# A minibinder against a DUF5615 family PIN-like protein

A tryptophan on one of the target's strands dominated this binding site, offering a broad ring for packing and an NH for hydrogen bonding. The target was a DUF5615 family PIN-like protein from Halorutilus salinus, and its partner a 74-residue minibinder. All structures and binding changes here were computed predictions, not measurements.

Target sequence: MGFVADEHVPSAVINALRSKGYNVLHAPEVYAQGDDDPELLQNCAKDGRVLLTNDRDFVRLADEKEHSGVIIYTDQKRPPREVLRAVIRIDDAYSGNLKNRTVWLGGWV

Starting binder: MRELLKALREFFKILARMKLSKKELLKAKIEVQDIFTKLMAKEEGEDDEEFYREFEEIFQDFRKEAFPDEEEEQ

Computed backbone of the complex, before any changes:
């Protein structure tokens, strides 16, 4: 799975995922600054990447639009290794395909 | 919606004690999560941090009961 981490995802989480071999892009580095949430989701879908975000507003957006996956990750105090383990469990459970699915990271820790 | 969470917690307790394979339990977890996510997307309610925290805890508790060997760290 490839990922886009939105601007609010801690760098320690991004680094942990990258260390395990996941291809993670940080949204401010690859997309236009000031993009709104629908544009971010559309860009991730166009690139075939799972959006990793702390913003529950994407639950509603993801129900309205085709996408390549959204992982909701709101508890930013979780140790990065916990987040990585949850991502690995999600990856395995969904066989690397989160198309049009929204997943709650806290339910996989 | 809170009555649904209470029912979900009891449902998962029963499900974890049934003679189902790991694959069947995992599929059930995914399908239930999908259903609740769709319901939450259609609700016009306020964000309720406690609701979402409890929702995630129910799934964590199910994992610990259904897949106890996954608690080991590598």
């Amino acid at each position: 799975m490839g990922f886009v981490a939105d601007e609010h995802v801690p760098s320690a989480v991004i680094n942990a995922l990258r260390s395990k071999g996941y291809n993670v892009l940080h949204a401010p580095e690859v997309y236009a600054q000031g993009d709104d949430d629908p544009e971010l989701l559309q860009n991730c879908a166009k690139d075939g990447r799972v959006l990793l975000t702390n913003d529950r507003d994407f639950v509603r957006l993801a129900d309205e639009k085709e996408h390549s996956g959204v992982i909701i990750y709101t508890d930013q105090k979780r140790p990065p290794r916990e987040v990585l383990r949850a991502v690995i469990r999600i990856d395995d459970a969904y066989s690397g395909n989160l198309k049009n699915r929204t997943v709650w990271l806290g339910g996989w820790v | 919606m809170r009555e649904l969470l209470k029912a979900l917690r009891e449902f998962f307790k029963i499900l974890a004690r049934m003679k189902l394979s790991k694959k069947e339990l995992l599929k059930a977890k995914i399908e239930v999560q999908d259903i609740f996510t769709k319901l939450m997307a259609k609700e016009e309610g306020e964000d309720d941090e406690e609701f979402y925290r409890e929702f995630e805890e129910i799934f964590q508790d199910f994992r610990k009961e259904a897949f106890p060997d996954e608690e080991e760290e590598q």

That tryptophan, Trp104, met binder Gln33, Thr37 and Met40 from helix 2 and Tyr52, Phe55 and Glu56 from helix 3. Nearby, target Trp108 met binder Leu26, Lys29, Ile30 and Gln33. Each mutant was built on the best design so far, called the parent.

## p.Asp34Lys

The p.Asp34Lys mutant was predicted to bind far less tightly than the parent. Binder Asp34, on helix 2, had formed a salt bridge with target Arg101. Lysine probably turned attraction into repulsion, although the mutant could not be placed reliably on the target.

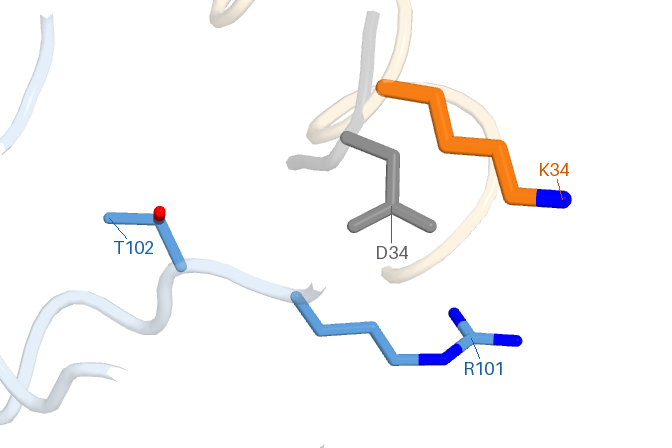
Binder p.Asp34Lys is laid onto the parent's pose, with the old side chain gray, the new one orange, and target Arg101 and Thr102 blue. The close-ups each come from a single predicted structure, whose polar contacts are dashed; the description keeps to bonds found in a majority of the models.

## p.Leu26Asn and p.Ile30Arg

The form with p.Leu26Asn and p.Ile30Arg had a weaker modelled grip. Both helix 2 residues had rested against target Ala93 and Trp108. Asparagine made no lasting contact, while arginine reached the target's Ala93 backbone and stayed against Tyr94 but left Trp108. Polar side chains may have suited this hydrophobic patch poorly.

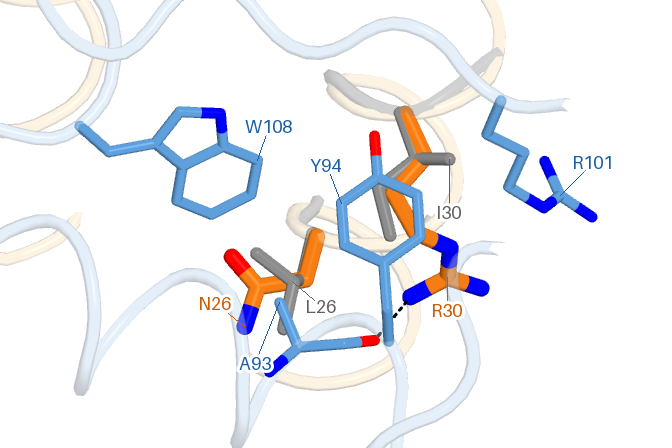
Binder p.Leu26Asn and p.Ile30Arg appear with target Ala93, Tyr94, Arg101 and Trp108.

## p.Gln60Asp and p.Arg63Lys

Together, p.Gln60Asp and p.Arg63Lys made predicted binding far worse. On helix 3, binder Gln60 had hydrogen-bonded to the target's Gly106 backbone and touched Val109; the shorter aspartate did neither. Binder Lys63 kept a bond to the target's Val109 backbone but stopped packing against Arg89. Neither mutation was tested alone.

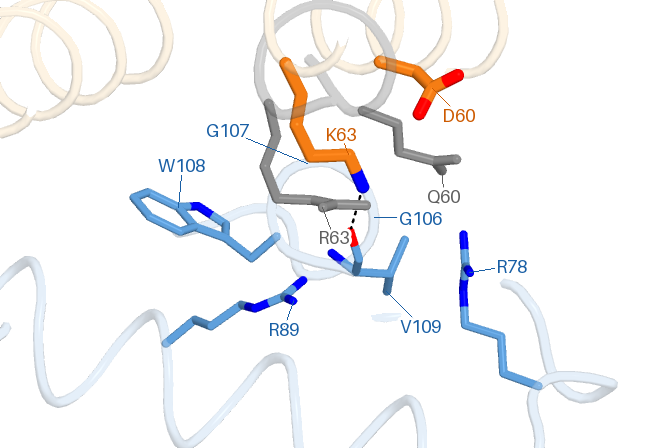
Binder p.Gln60Asp and p.Arg63Lys appear with target Arg89, Gly106 and Val109.

## p.Lys29His

The prediction placed p.Lys29His above the parent, and it was carried forward. On helix 2, lysine had bonded to the target's Gly107 backbone and leaned on Trp108. Histidine both packed against that tryptophan and hydrogen-bonded to it, a pairing that plausibly explained the gain. Binder Arg63 also shifted onto target Trp108.

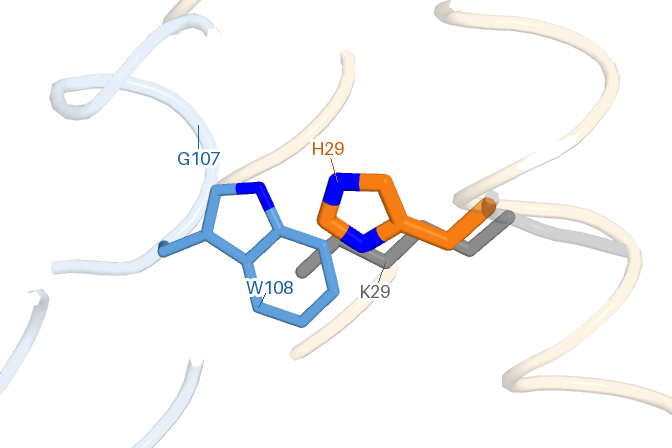
Binder p.Lys29His appears with target Gly107 and Trp108.

## p.Glu56Arg and p.Gln74Asn

The mutant with p.Glu56Arg and p.Gln74Asn was predicted to bind less tightly than the new parent. On helix 3, arginine bonded to target Thr74 but gave up glutamate's contact with Trp104 and bond to the Gly106 backbone. The binder's terminal Asn74 bonded to target Arg81 and Arg85, while binder His29 lost its Trp108 bond. Peripheral gains apparently failed to repay central losses.

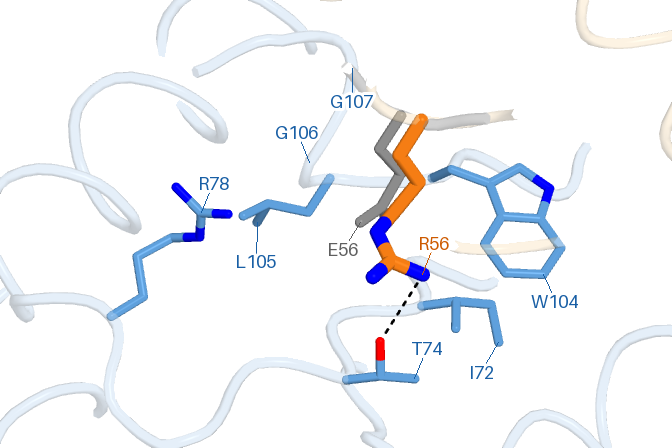
Binder p.Glu56Arg appears with target Thr74, Arg78, Trp104 and Gly106.

## p.His29Met and p.Glu56His

With p.His29Met and p.Glu56His, the computed grip loosened. Methionine still lay against target Trp108, and histidine against target Trp104 and Gly106, but both positions lost their hydrogen bonds. So did binder Gln33 with target Tyr94 and Trp108. Packing alone seemed insufficient.

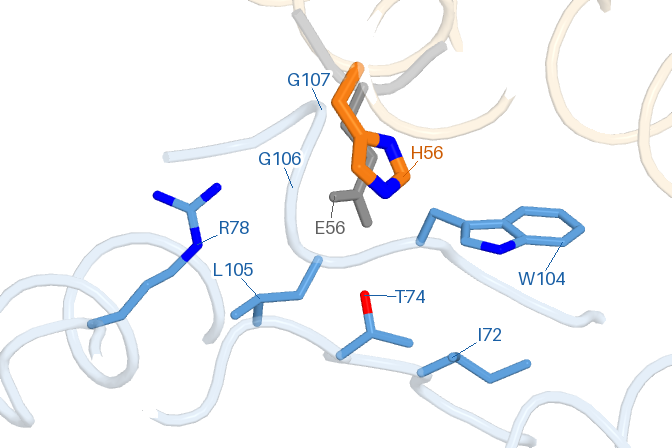
Binder p.Glu56His appears with target Arg78, Trp104 and Gly106.

## p.Glu49Ile and p.Phe59Val

Combining p.Glu49Ile and p.Phe59Val on helix 3 worsened predicted binding. Glutamate had only grazed target Arg56, whereas isoleucine packed against it and Thr74. Valine kept phenylalanine's contact with target Gly107. The cost may have lain elsewhere, as binder Met40 left target Trp104 and binder His29 lost its hydrogen bond.

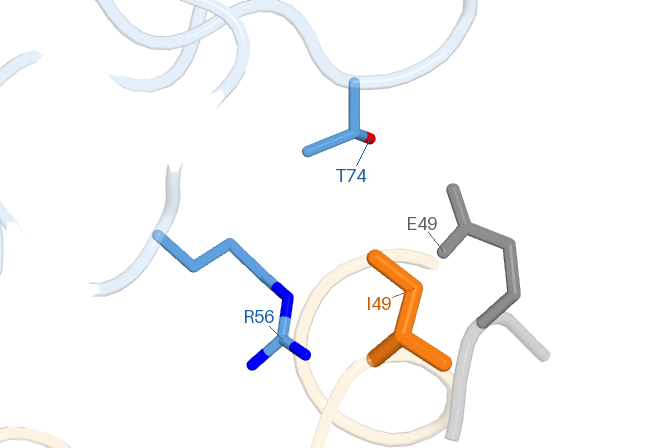
Binder p.Glu49Ile appears with target Arg56 and Thr74.

## p.His29Lys and p.Arg63Tyr

Modelling put p.His29Lys with p.Arg63Tyr far below the parent. Both replaced residues had touched target Trp108, and no reliable complex emerged without them. Since the starting binder had tolerated Lys29, suspicion fell on the bulky tyrosine, though no contacts were available to confirm this.

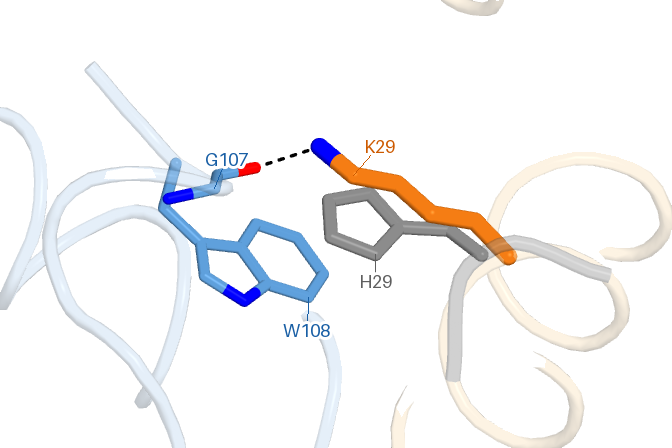
Binder p.His29Lys appears with target Gly107 and Trp108.

## p.Arg63Gln

The p.Arg63Gln mutant was expected to bind about as tightly as the parent, which was retained. Glutamine stayed against target Trp108 and replaced a like-charge approach to target Arg89 with a hydrogen bond. Binder Gln33 lost its Trp108 bond, perhaps cancelling the benefit.

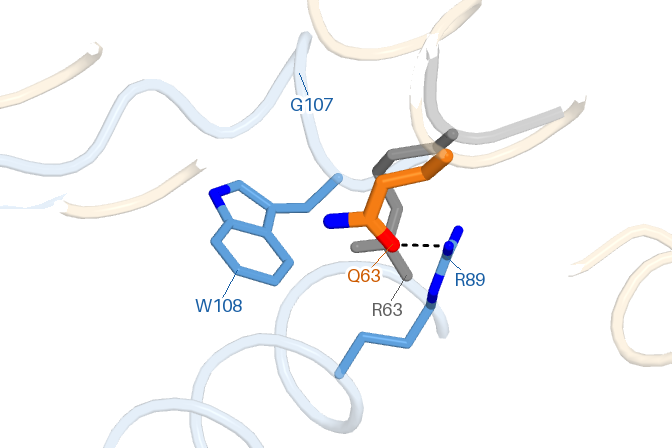
Binder p.Arg63Gln appears with target Arg89, Gly107 and Trp108.

## p.Lys42Arg

The p.Lys42Arg form gripped about as tightly in the prediction and was not kept. On helix 2, lysine had no persistent partner in this parent, whereas arginine formed a salt bridge with target Asp63. Such pairs often add little when water competes for the charges.

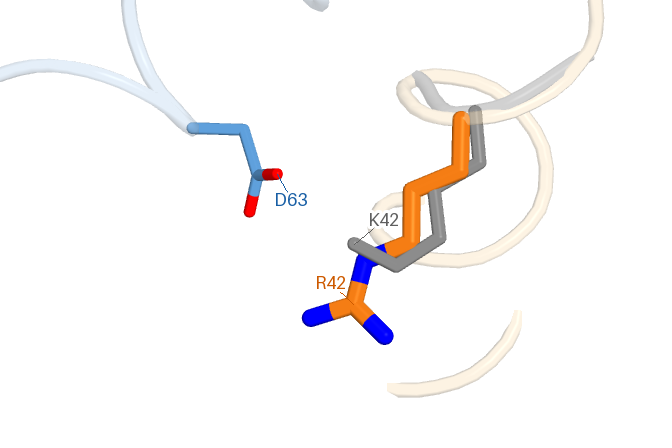
Binder p.Lys42Arg appears with target Asp63.

## p.Lys38Arg

Introducing p.Lys38Arg left predicted binding essentially unchanged, and the parent stayed. Binder Lys38, a turn earlier on helix 2, had formed a salt bridge with target Asp63, which arginine only brushed. That bridge looked dispensable.

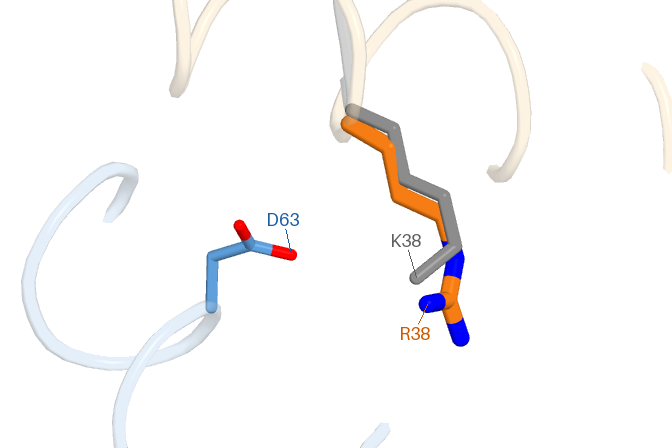
Binder p.Lys38Arg appears with target Asp63.

## p.Lys38Glu

The calculation placed p.Lys38Glu about level with the parent, so lysine remained. Glutamate replaced the same bridge with a negative charge beside target Asp63. Tolerance of even a reversal suggested that charge mattered little here.

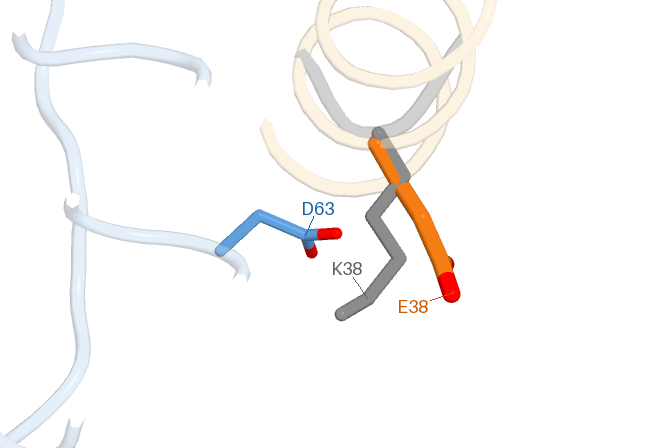
Binder p.Lys38Glu appears with target Asp63.

## p.Asp34Ala

The p.Asp34Ala mutant was predicted to bind less tightly than the parent. Alanine scarcely reached target Arg101, and although binder Glu31 took over the salt bridge, binder His29 and Gln33 lost hydrogen bonds. Alongside the lysine result, this suggested that the acid's exact placement mattered.

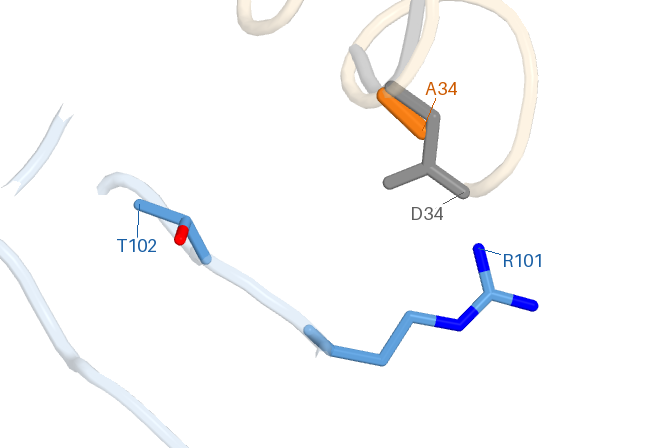
Binder p.Asp34Ala appears with target Arg101 and Thr102.

## p.Phe55Met

The p.Phe55Met form had a weaker computed grip. Methionine still touched target Trp104 from helix 3, but neighbouring binder Glu56 no longer did, and binder His29 lost its hydrogen bond. A rigid ring may have braced the interface better than a flexible chain.

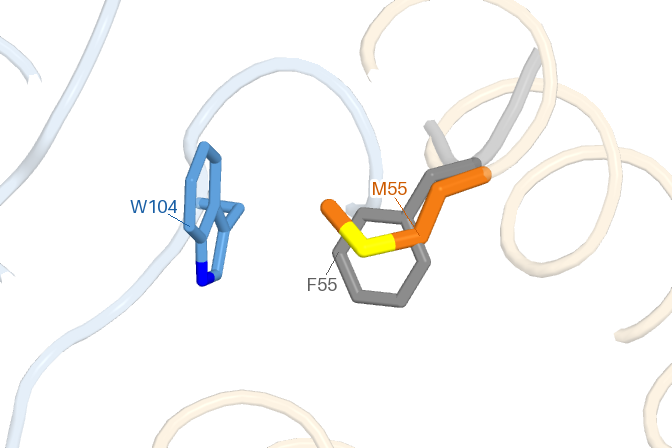
Binder p.Phe55Met appears with target Trp104.

## p.Thr37Met

On helix 2, p.Thr37Met made modelled binding worse. Threonine had touched target Thr102 and hydrogen-bonded to Trp104. Methionine, lacking a hydroxyl, simply packed against target Val59 and Trp104, and binder Asp34 lost its salt bridge. A small polar residue seemed the better fit.

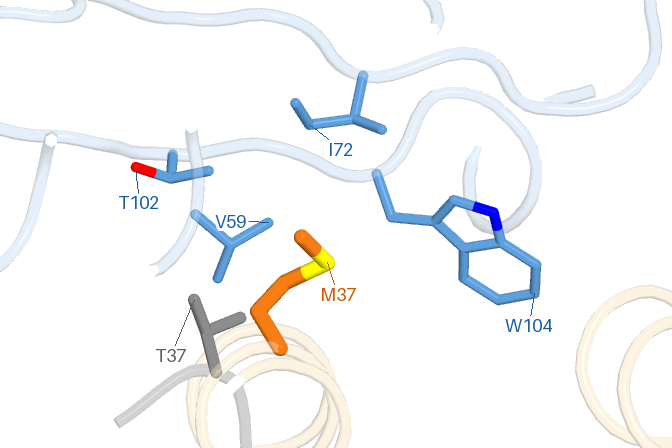
Binder p.Thr37Met appears with target Val59, Thr102 and Trp104.

## p.Gln33Asn

The prediction ranked p.Gln33Asn below the parent. From helix 2, glutamine had bonded to target Tyr94, Trp108 and the Trp104 backbone while packing against Val103 and Trp104. Asparagine bonded only to the target's Thr102 backbone. One methylene shorter, it probably could not reach the original partners.

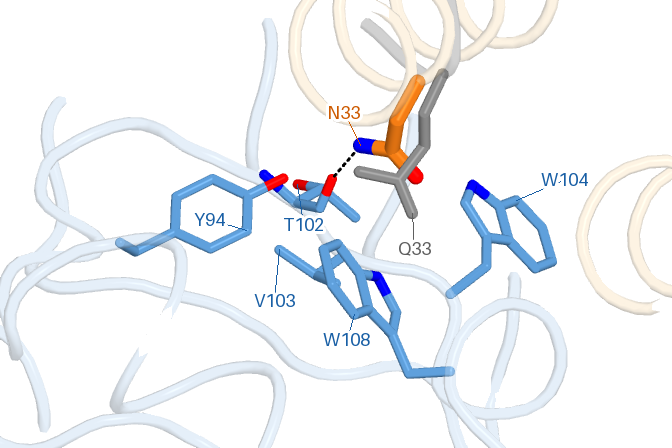
Binder p.Gln33Asn appears with target Tyr94, Thr102, Val103, Trp104 and Trp108.

## p.Leu26His and p.Phe59Leu

The mutant with p.Leu26His and p.Phe59Leu was predicted to bind about as tightly as the parent and was set aside. Histidine preserved packing against target Ala93 and Trp108, and leucine against target Gly107. Both apparently had enough bulk to stand in.

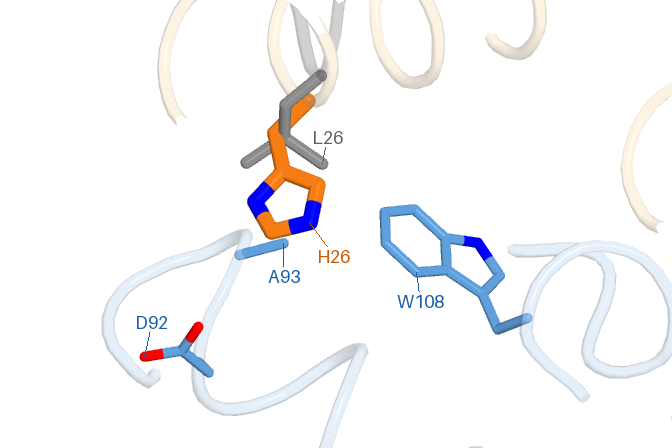
Binder p.Leu26His appears with target Asp92, Ala93 and Trp108.

## p.Glu71Met

The p.Glu71Met form had much the same modelled grip and was not adopted. In the binder's tail loop, glutamate and methionine alike only skimmed target Arg89, so the interface changed little.

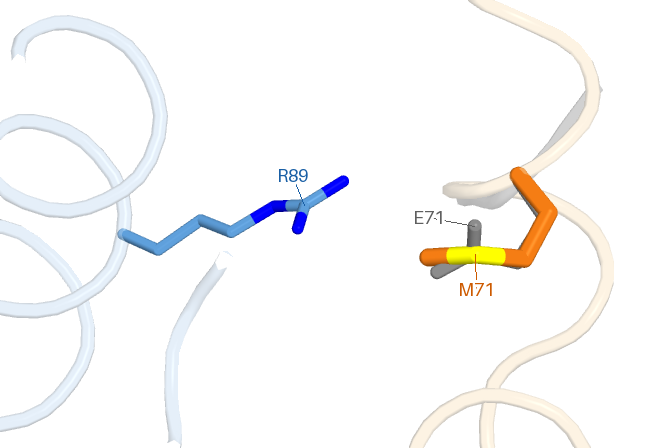
Binder p.Glu71Met appears with target Arg89.

## p.Gln60Val and p.Glu71Tyr

Together, p.Gln60Val and p.Glu71Tyr improved predicted binding, and both were kept. Valine gave up glutamine's bond to the target's Gly106 backbone but packed against Gly107 and Val109. Tyrosine, where glutamate had hardly made contact, lay against target Arg89 and Val109 and bonded to the latter's backbone. Binder Glu56 also gained a salt bridge with target Arg78. Better enclosure of Val109 may have helped, but neither mutation could be credited alone.

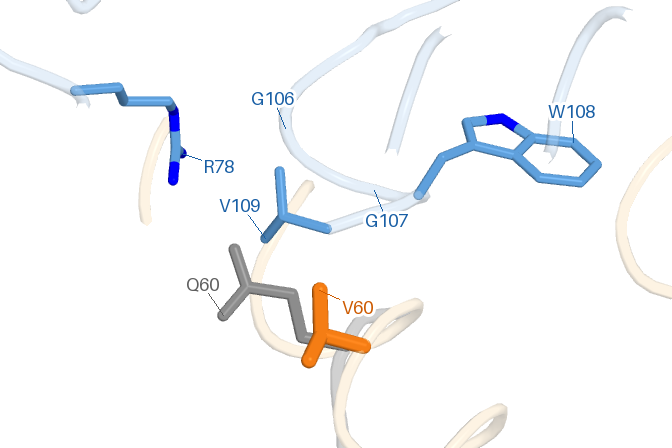
Binder p.Gln60Val appears with target Arg78, Gly106, Gly107 and Val109.

## The final design

The best design carried p.Lys29His, p.Gln60Val and p.Glu71Tyr. It was predicted to bind far better than the start, with a confidently modelled interface.

Final binder: MRELLKALREFFKILARMKLSKKELLKAHIEVQDIFTKLMAKEEGEDDEEFYREFEEIFVDFRKEAFPDEYEEQ

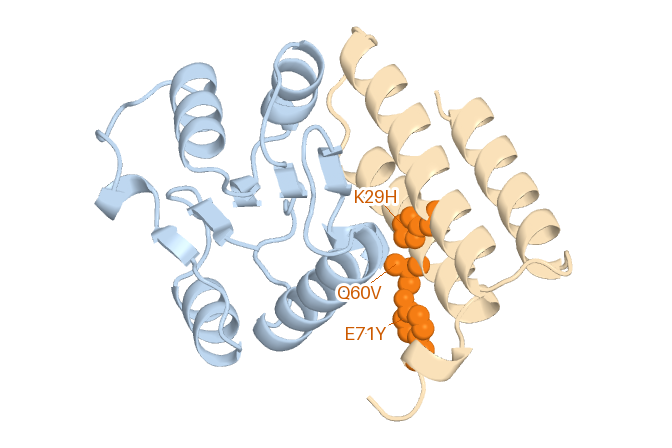
The final complex shows the target in pale blue and the binder in pale orange, with mutated side chains as orange spheres.

## What this target wanted

The predictions favored a binder built around target Trp104 and Trp108. On binder helix 2, that meant histidine at 29 to pack and hydrogen-bond, glutamine's reach at 33, an acid at 34 facing target Arg101, and a small hydroxyl side chain at 37. On helix 3, it meant an aromatic ring at 55. Paired mutations gave less certain support for bulky packing residues at binder positions 26 and 30, glutamate at 56, and valine at 60 with tyrosine at 71 around target Val109.

The predictions disfavored removing or reversing the charge at binder position 34, shortening 33, placing methionine at 37 or 55, pairing aspartate at 60 with lysine at 63, and probably placing tyrosine at 63. Salt bridges to target Asp63 made little difference, and new outlying contacts did not appear to compensate for disturbing those at the tryptophans.